Design review: a minibinder against an IrrE N-terminal-like domain-containing protein

The starting design was a helical minibinder of 71 residues that could not be placed reliably on its target, an IrrE N-terminal-like domain-containing protein. All structures and binding effects described here were computed, and none was measured in a laboratory.

Target sequence: MGYYTTAEIVKIVNKLIDRCGTRDPYKVAKELGINVIYRNFDKQRGAYKVILKNRFVFLKNGMHPVVEQIVLWHEIGHDILHRQEAVAVGGFKEFNIFDMRENRMEYEANIFASQASLPDDTILEYIENGYDIQQIARAMCSDINLIALKVDTLIAQGYQLRKQEHQNDFLKYSKKI

Starting design: NMTEKEFLALGDGMFDVFELISKGDDSGIEVLIKVIKKFPKYKDEFIEIVKNSDNPNAKEFIKKVKKKLNQ

Predicted starting complex, target first:
């Protein structure tokens, strides 16, 4: 069961990004000592495993580059937030990272990925210019579910953001594959 | 200490073992034995990782692996 609040995850991510000096997840994974391996998965997009105290992220070959970076950030989130749980259960497998049905750790990893991949100032500028989450996702070539989570992180940081009718719909969409 | 190439081979090999165990596919026994022979000083650790995995087939799988290693 997950133990992190959204605000705690935001702080962890911001400290990590400040320490690494980059939002490039490949450079962050290398800085953290995470081994990234590509595999020819059919439906699975990624996995996180700890083997002999070494941390491995497995990524599907051939994903769209934006999707791959989101999946990699999600797996980095598991390394930072859920490493001991991964050891206990033998790792995590990811088919649709936004399928978070009754899985708090997947939700936390997605909050991590949203905060890490989407700079506060960039998203705030789109919101100031009147963009909704669908428009932001298109403009950034990102996933609408990730943008919705990002808005949640900004609200948790104390920004006074206008609630959109689709903000709560993220959880409904993430419960569907 | 393992080289980068050896870490990647370890990751690939153990991923295959976990996938084959989850399918109940006993060909995973030979895959795990190959991993153990490549990294023999970690034999007990490989066995523990698989035994402690969240997989209902793991106990019987490890029993077969240990039997084959004693041959």
């Amino acid at each position: 069961m997950g133990y992190y609040t959204t605000a705690e995850i935001v702080k962890i991510v911001n400290k990590l990004i400040d320490r690494c000096g980059t939002r490039d997840p490949y450079k962050v994974a290398k800085e953290l000592g995470i081994n990234v391996i590509y595999r020819n998965f059919d439906k699975q997009r990624g996995a996180y495993k700890v083997i002999l105290k070494n941390r491995f992220v497995f990524l599907k070959n051939g994903m769209h580059p934006v999707v791959e970076q989101i999946v990699l950030w999600h797996e980095i989130g598991h390394d930072i937030l859920h490493r001991q749980e991964a050891v206990a259960v033998g790792g995590f497998k990811e088919f649709n990272i936004f399928d978070m049905r009754e899985n708090r750790m997947e939700y936390e990893a997605n909050i991590f990925a949203s905060q890490a991949s989407l700079p506060d100032d960039t998203i705030l500028e789109y919101i100031e210019n009147g963009y909704d989450i669908q428009q932001i996702a298109r403009a950034m070539c990102s996933d609408i579910n990730l943008i919705a989570l990002k808005v949640d992180t900004l609200i948790a940081q104390g920004y006074q953001l206008r609630k959109q009718e689709h903000q709560n719909d993220f959880l409904k969409y993430s419960k569907k594959i | 200490n393992m080289t980068e190439k050896e870490f990647l081979a370890l990751g690939d090999g153990m991923f295959d073992v976990f996938e084959l165990i989850s399918k109940g596919d006993d060909s995973g026994i030979e895959v795990l034995i190959k991993v153990i022979k490549k990294f023999p000083k970690y034999k007990d650790e490989f066995i523990e990782i698989v035994k402690n995995s969240d997989n209902p087939n793991a106990k019987e799988f490890i029993k077969k692996v240990k039997k084959k290693l004693n041959q």

Each variant was made from the working design, meaning the best one up to that point. Residues belong to the binder unless marked as the target's.

Variant 1. N52V replaced a polar asparagine in helix 3, whose partners were unknown, with a small hydrophobic residue. Affinity was estimated to be close to that of the starting design. The binder's placement remained uncertain, and the mutation was not kept.

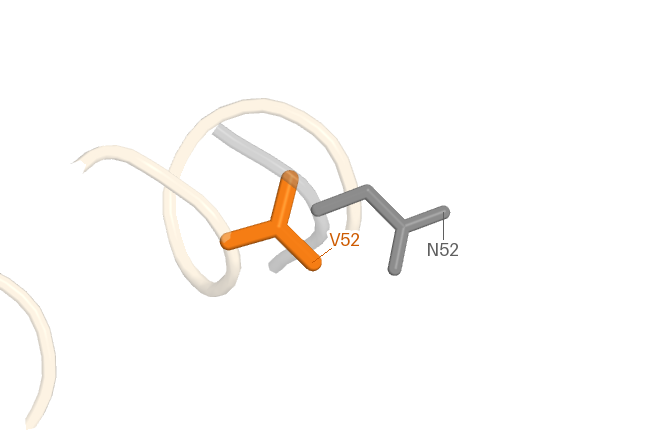
N52V, with the old side chain gray and the new one orange; target residues, blue in close-ups, are too distant to appear here. Each close-up shows one of several predicted models, with close polar atoms joined by dashes; a bond that most other predictions lack is treated as absent in the text.

Variant 2. G11Y+E19Y put tyrosines in place of a glycine and a glutamate in helix 1, neither with assignable contacts. Against the working design, predicted binding came out worse, and the pair was dropped. No dependable interface emerged. A ring may have been too bulky where glycine stood, or the lost charge may have mattered.

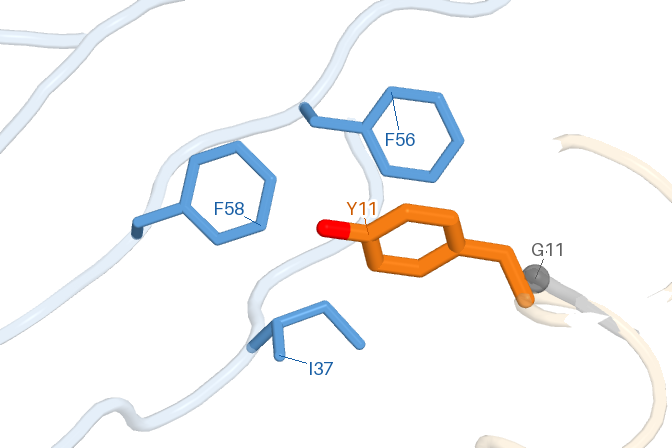
G11Y with target I37, F56 and F58, the old binder overlaid on the new pose.

Variant 3. D16N exchanged a helix 1 aspartate, with no established partner, for its neutral amide. With it, the binder was predicted to grip the target about as well as before. N16 formed a hydrogen bond to target R39, as an amide oxygen can with arginine, but this brought no evident advantage and D16 stayed.

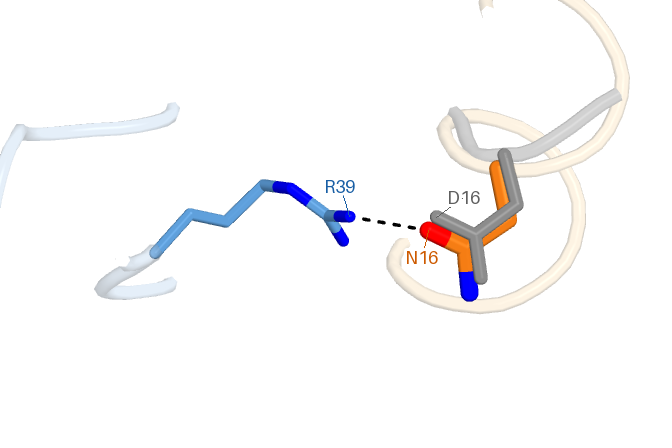
D16N with target R39.

Variant 4. F15I swapped an aromatic ring in helix 1, its contacts unresolved, for a smaller branched side chain. I judged it a loser for predicted binding. The model offered no trustworthy contacts to explain this, though isoleucine's smaller surface could have been a handicap. F15 was retained.

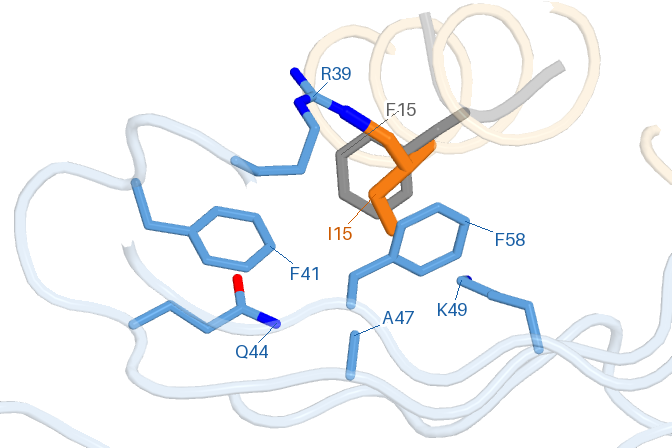
F15I with target R39, F41, Q44, A47, K49 and F58.

Variant 5. L10Y+F15H placed more polar rings at two hydrophobic helix 1 positions whose partners were undetermined. Under these mutations, predicted affinity held steady, and neither was adopted. The binder still lacked a clear position, so the tie was weak evidence that either site welcomed a polar ring.

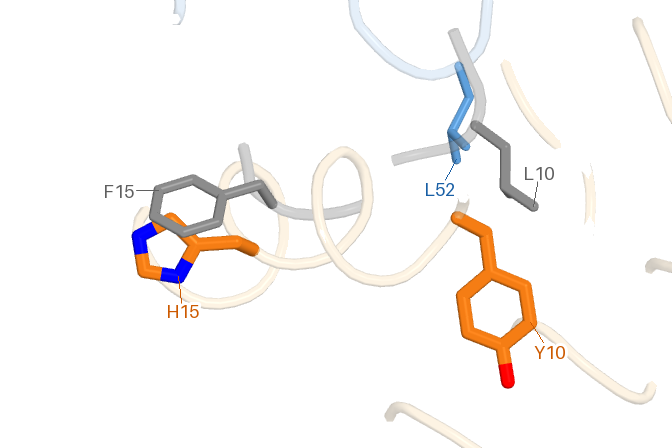
L10Y+F15H with target L52, the old binder overlaid on the new pose.

Variant 6. E45L made a helix 3 glutamate, of unknown contacts, hydrophobic. The variant's affinity was estimated to be lower than that of the working design, and it was set aside. Its placement was too uncertain to show why losing the acid or adding leucine was unfavorable.

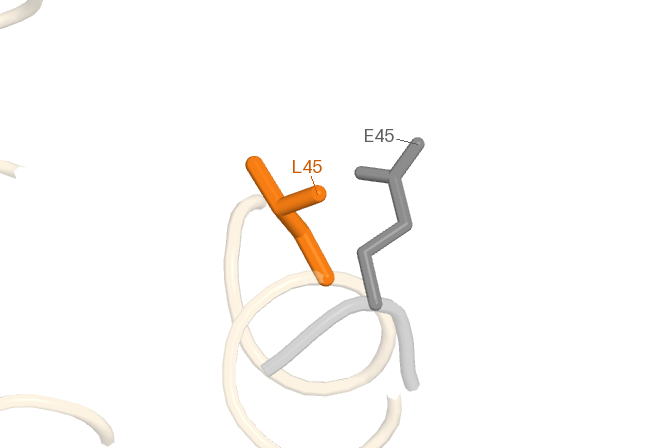
E45L, the old binder overlaid on the new pose, with no target residue near enough to draw.

Variant 7. L10V+E19Q shortened a leucine and neutralized a glutamate in helix 1, both still without defined partners. The comparison with the working design showed worse predicted binding, so both were discarded. No contacts could be trusted. Valine's weaker helix preference and the missing charge were both possible causes.

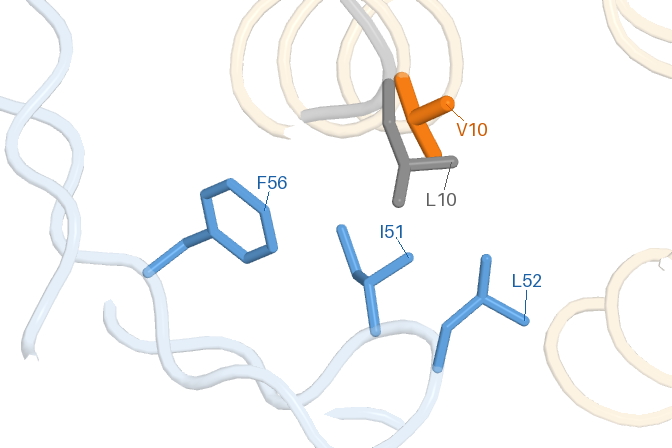
L10V with target I51, L52 and F56.

Variant 8. I49V trimmed one carbon from a helix 3 isoleucine whose contacts were unresolved. The binder was expected to hold the target about as firmly as before. This conservative change left the binding mode unsettled, and the starting sequence remained the working design.

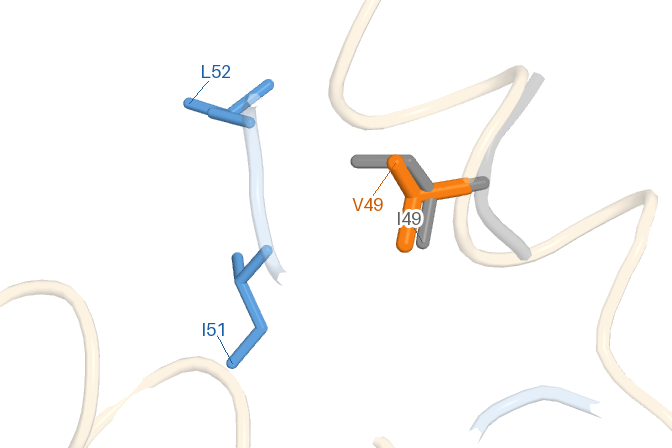
I49V with target I51 and L52.

Variant 9. M14W replaced a flexible helix 1 methionine, with no known partner, by tryptophan. I counted it a loss for modelled binding, and M14 stayed. A large rigid ring may have been harder to accommodate, but there was no reliable interface to confirm that.

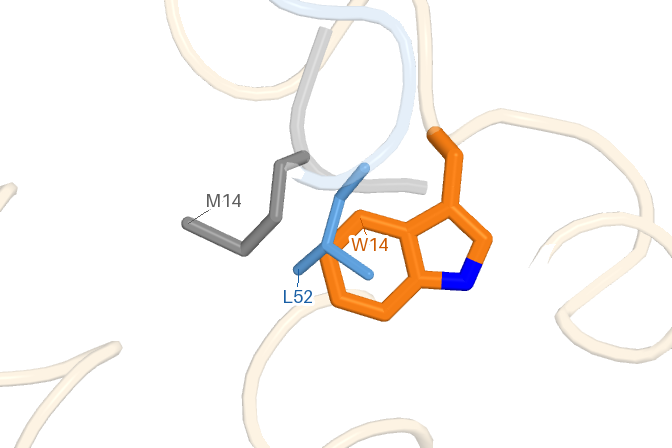
M14W with target L52, the old binder overlaid on the new pose.

Variant 10. S22E+F46L added an acid to helix 1 and exchanged a helix 3 ring for leucine; neither old residue had assignable contacts. Predicted affinity went up, and this became the working design. The binder now had a defined position, in which E22 formed a salt bridge with target K93 and L46 rested against target L52. The charge pair may have helped orient helix 1, while leucine may have fitted the target's hydrophobic loop residue better than phenylalanine. Neither mutation was tested alone, so the credit belonged to the pair.

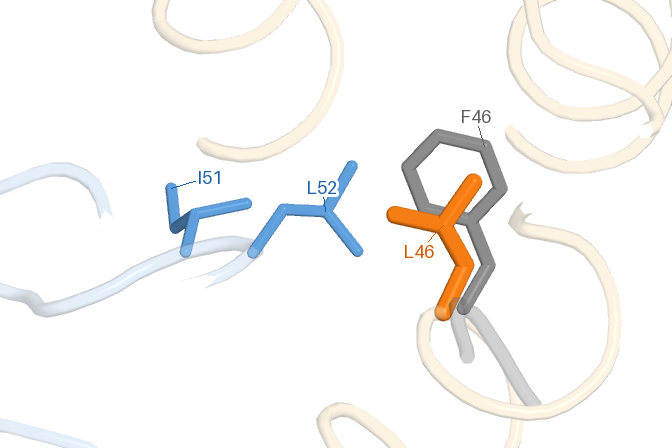
F46L with target I51 and L52.

Variant 11. I49M+D54M changed the helix 3 isoleucine lying against target I51 and L52, and a loop aspartate that grazed target V89. Estimated affinity was close to that of the working design, which was left unchanged. M49 kept only the contact with target I51, M54 settled against target V89, and F18 lost its contact with target K49. The added hydrophobic packing may have roughly offset the losses.

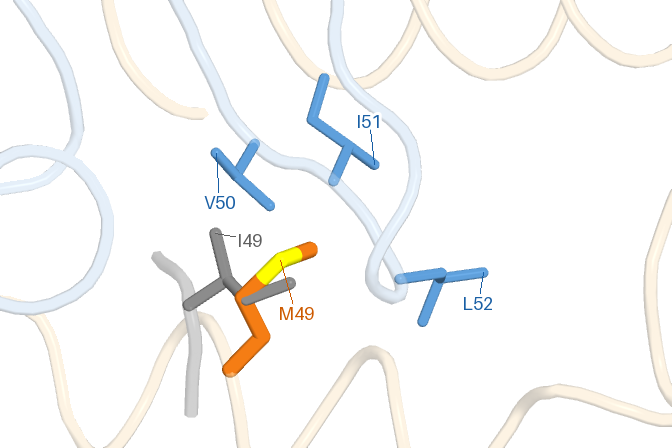
I49M with target V50, I51 and L52.

Variant 12. L8K put lysine in place of a helix 1 leucine that packed against target I37. Relative to the working design, predicted binding came out better, and the mutation was carried forward. K8 only brushed target I37, while neighboring F7 gained a contact with target N35. Close hydrophobic packing was apparently unnecessary at position 8, and a residue comfortable in water may have let this end of the helix sit more favorably.

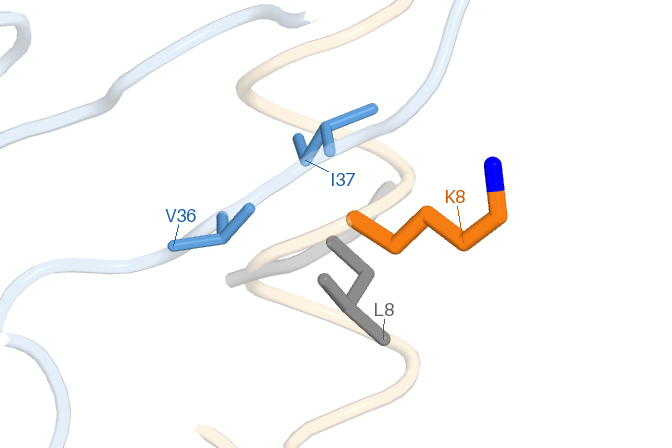
L8K with target V36 and I37.

Variant 13. D54Y introduced a ring at the loop aspartate, which by then lay against target V89. The binder's predicted grip was about the same. Y54 reached target F95, but E19 and E22 both lost salt bridges with target K93. Aromatic contact seemed to have been traded for charge pairing with no net benefit, and D54 stayed.

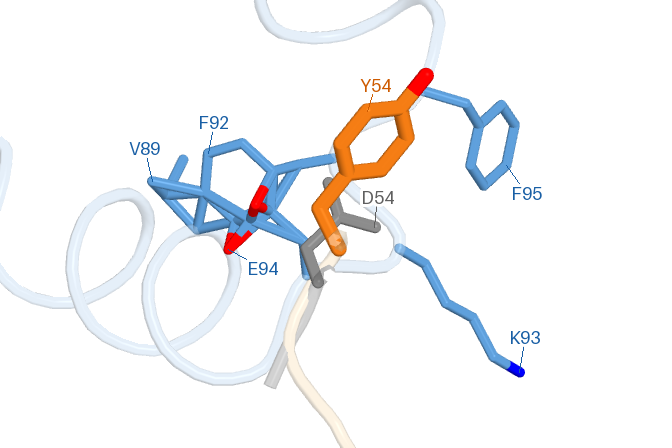
D54Y with target V89, F92, K93, E94 and F95.

Variant 14. F7K replaced the helix 1 phenylalanine that leaned on target N35 and N54. I called it a winner for predicted binding by a wide margin, and it joined the working design. K7 lay against target N35 and F56, and F15 gained a contact with target A47. Lysine probably suited this mixed surface because its carbon chain could meet an aromatic ring while its charged tip remained in polar surroundings. The new F15 contact suggested that the helix was also better seated further along.

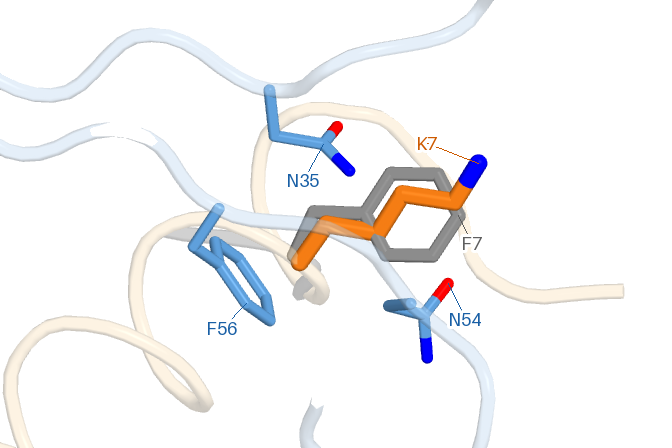
F7K with target N35, N54 and F56.

Variant 15. L10F+I49A enlarged the helix 1 leucine touching target I51, L52 and F56, and cut back the helix 3 isoleucine touching target L52. Predicted affinity fell sharply, and the pair was rejected. The binder shifted, with F10 reaching only target L52 and A49 making no lasting contact. D12 lost its backbone hydrogen bond to target R39, F15 left target A47, and F18 left target K49. The ring may have displaced helix 1, or alanine may have removed support from the hydrophobic patch; the two effects could not be separated.

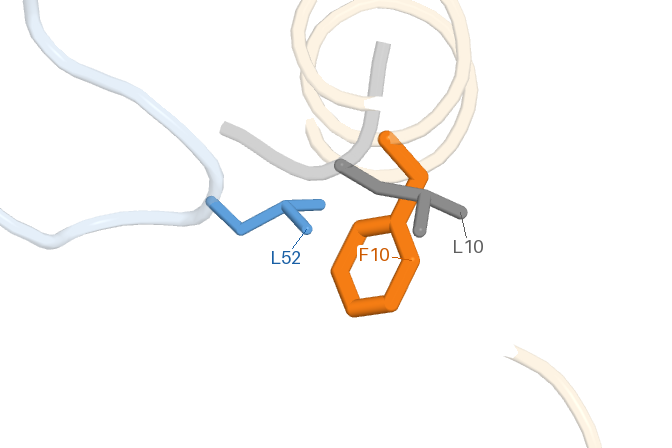
L10F with target L52, the old binder overlaid on the new pose.

Variant 16. D12S+F15P altered two helix 1 residues: D12 held target R39 through a salt bridge and a backbone hydrogen bond, and F15 nestled among target R39, F41, A47, K49 and F58. Against the working design, computed binding was far worse, and neither mutation was kept. Neither new residue engaged the target consistently, the binder moved, and I49 came away from target L52. Proline was a plausible cause, since it removed the ring and tends to disrupt helices, although its effect was not isolated.

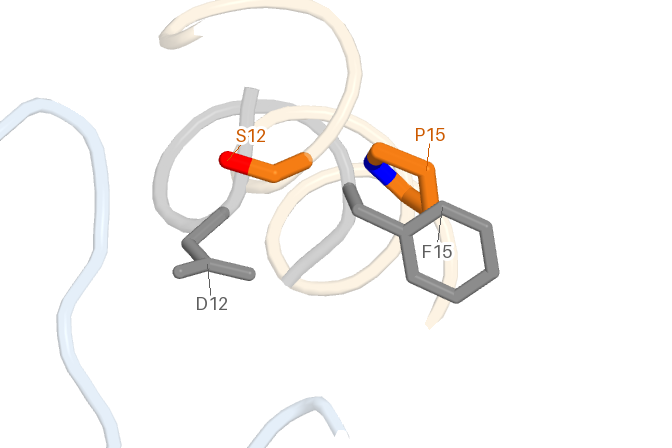
D12S+F15P, the old binder overlaid on the new pose, with no target residue near enough to draw.

Variant 17. D12R+F18M reversed the charge of the aspartate paired with target R39 and replaced the helix 1 ring lying on target K49. The binder was predicted to grip about equally well, so the working design stood. R12 gave up both links to target R39 and packed against target I37, while M18 found no steady partner. K7 gained a contact with target N54, and L10 lost one with target F56. The contacts of D12 and F18 therefore seemed replaceable, perhaps because new packing compensated.

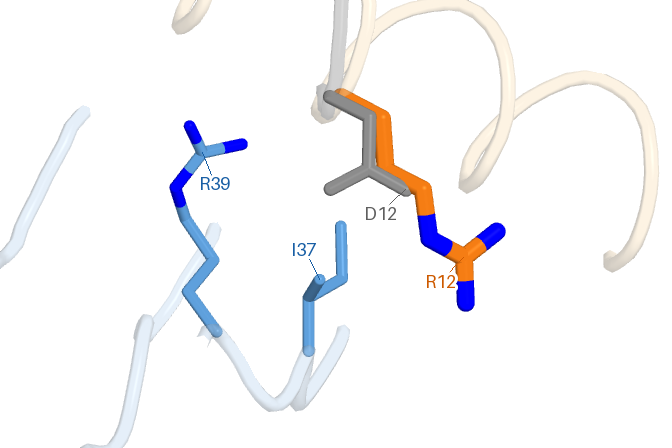
D12R with target I37 and R39.

The best design overall was variant 14, carrying F7K+L8K+S22E+F46L. Its predicted binding was far better than that of the start, and its interface was modelled with confidence.

Final design: NMTEKEKKALGDGMFDVFELIEKGDDSGIEVLIKVIKKFPKYKDELIEIVKNSDNPNAKEFIKKVKKKLNQ

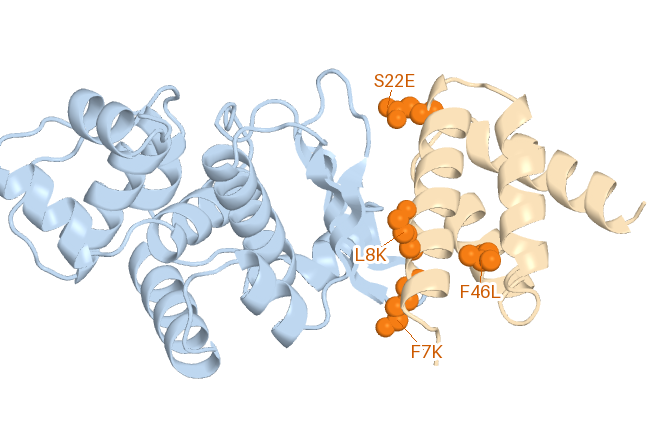
The whole final complex, with the target pale blue, the binder pale orange and the side chains changed from the start as orange spheres.

The predictions favored a binder that laid helix 1 across the target's strands. Its broadest contact came from F15, among target R39, F41, A47, K49 and F58, with F18 also covering target K49. Hydrophobic residues of moderate size suited the neighboring patch, where L10 met target I51, L52 and F56, and M14 met target I51. Y42, E45, L46 and I49 surrounded target L52.

Around this core, the models favored charged side chains. Lysines at positions 7 and 8, beside target N35, F56 and I37, outperformed the original hydrophobic residues, with position 7 giving the largest predicted gain from a single mutation. Acids matched the target's basic residues: D12, D16 and E19 paired with target R39, and E22 with target K93. The charges at positions 12 and 16 appeared negotiable, though the latter was tested only before the binder had a defined position.

The predictions argued against isoleucine at position 15, tryptophan at 14 and leucine at 45, and showed no benefit from larger hydrophobic residues at 54. Less directly, through paired mutations, they also discouraged proline at 15, tyrosine at 11, valine or phenylalanine at 10, alanine at 49 and removal of the acid at 19.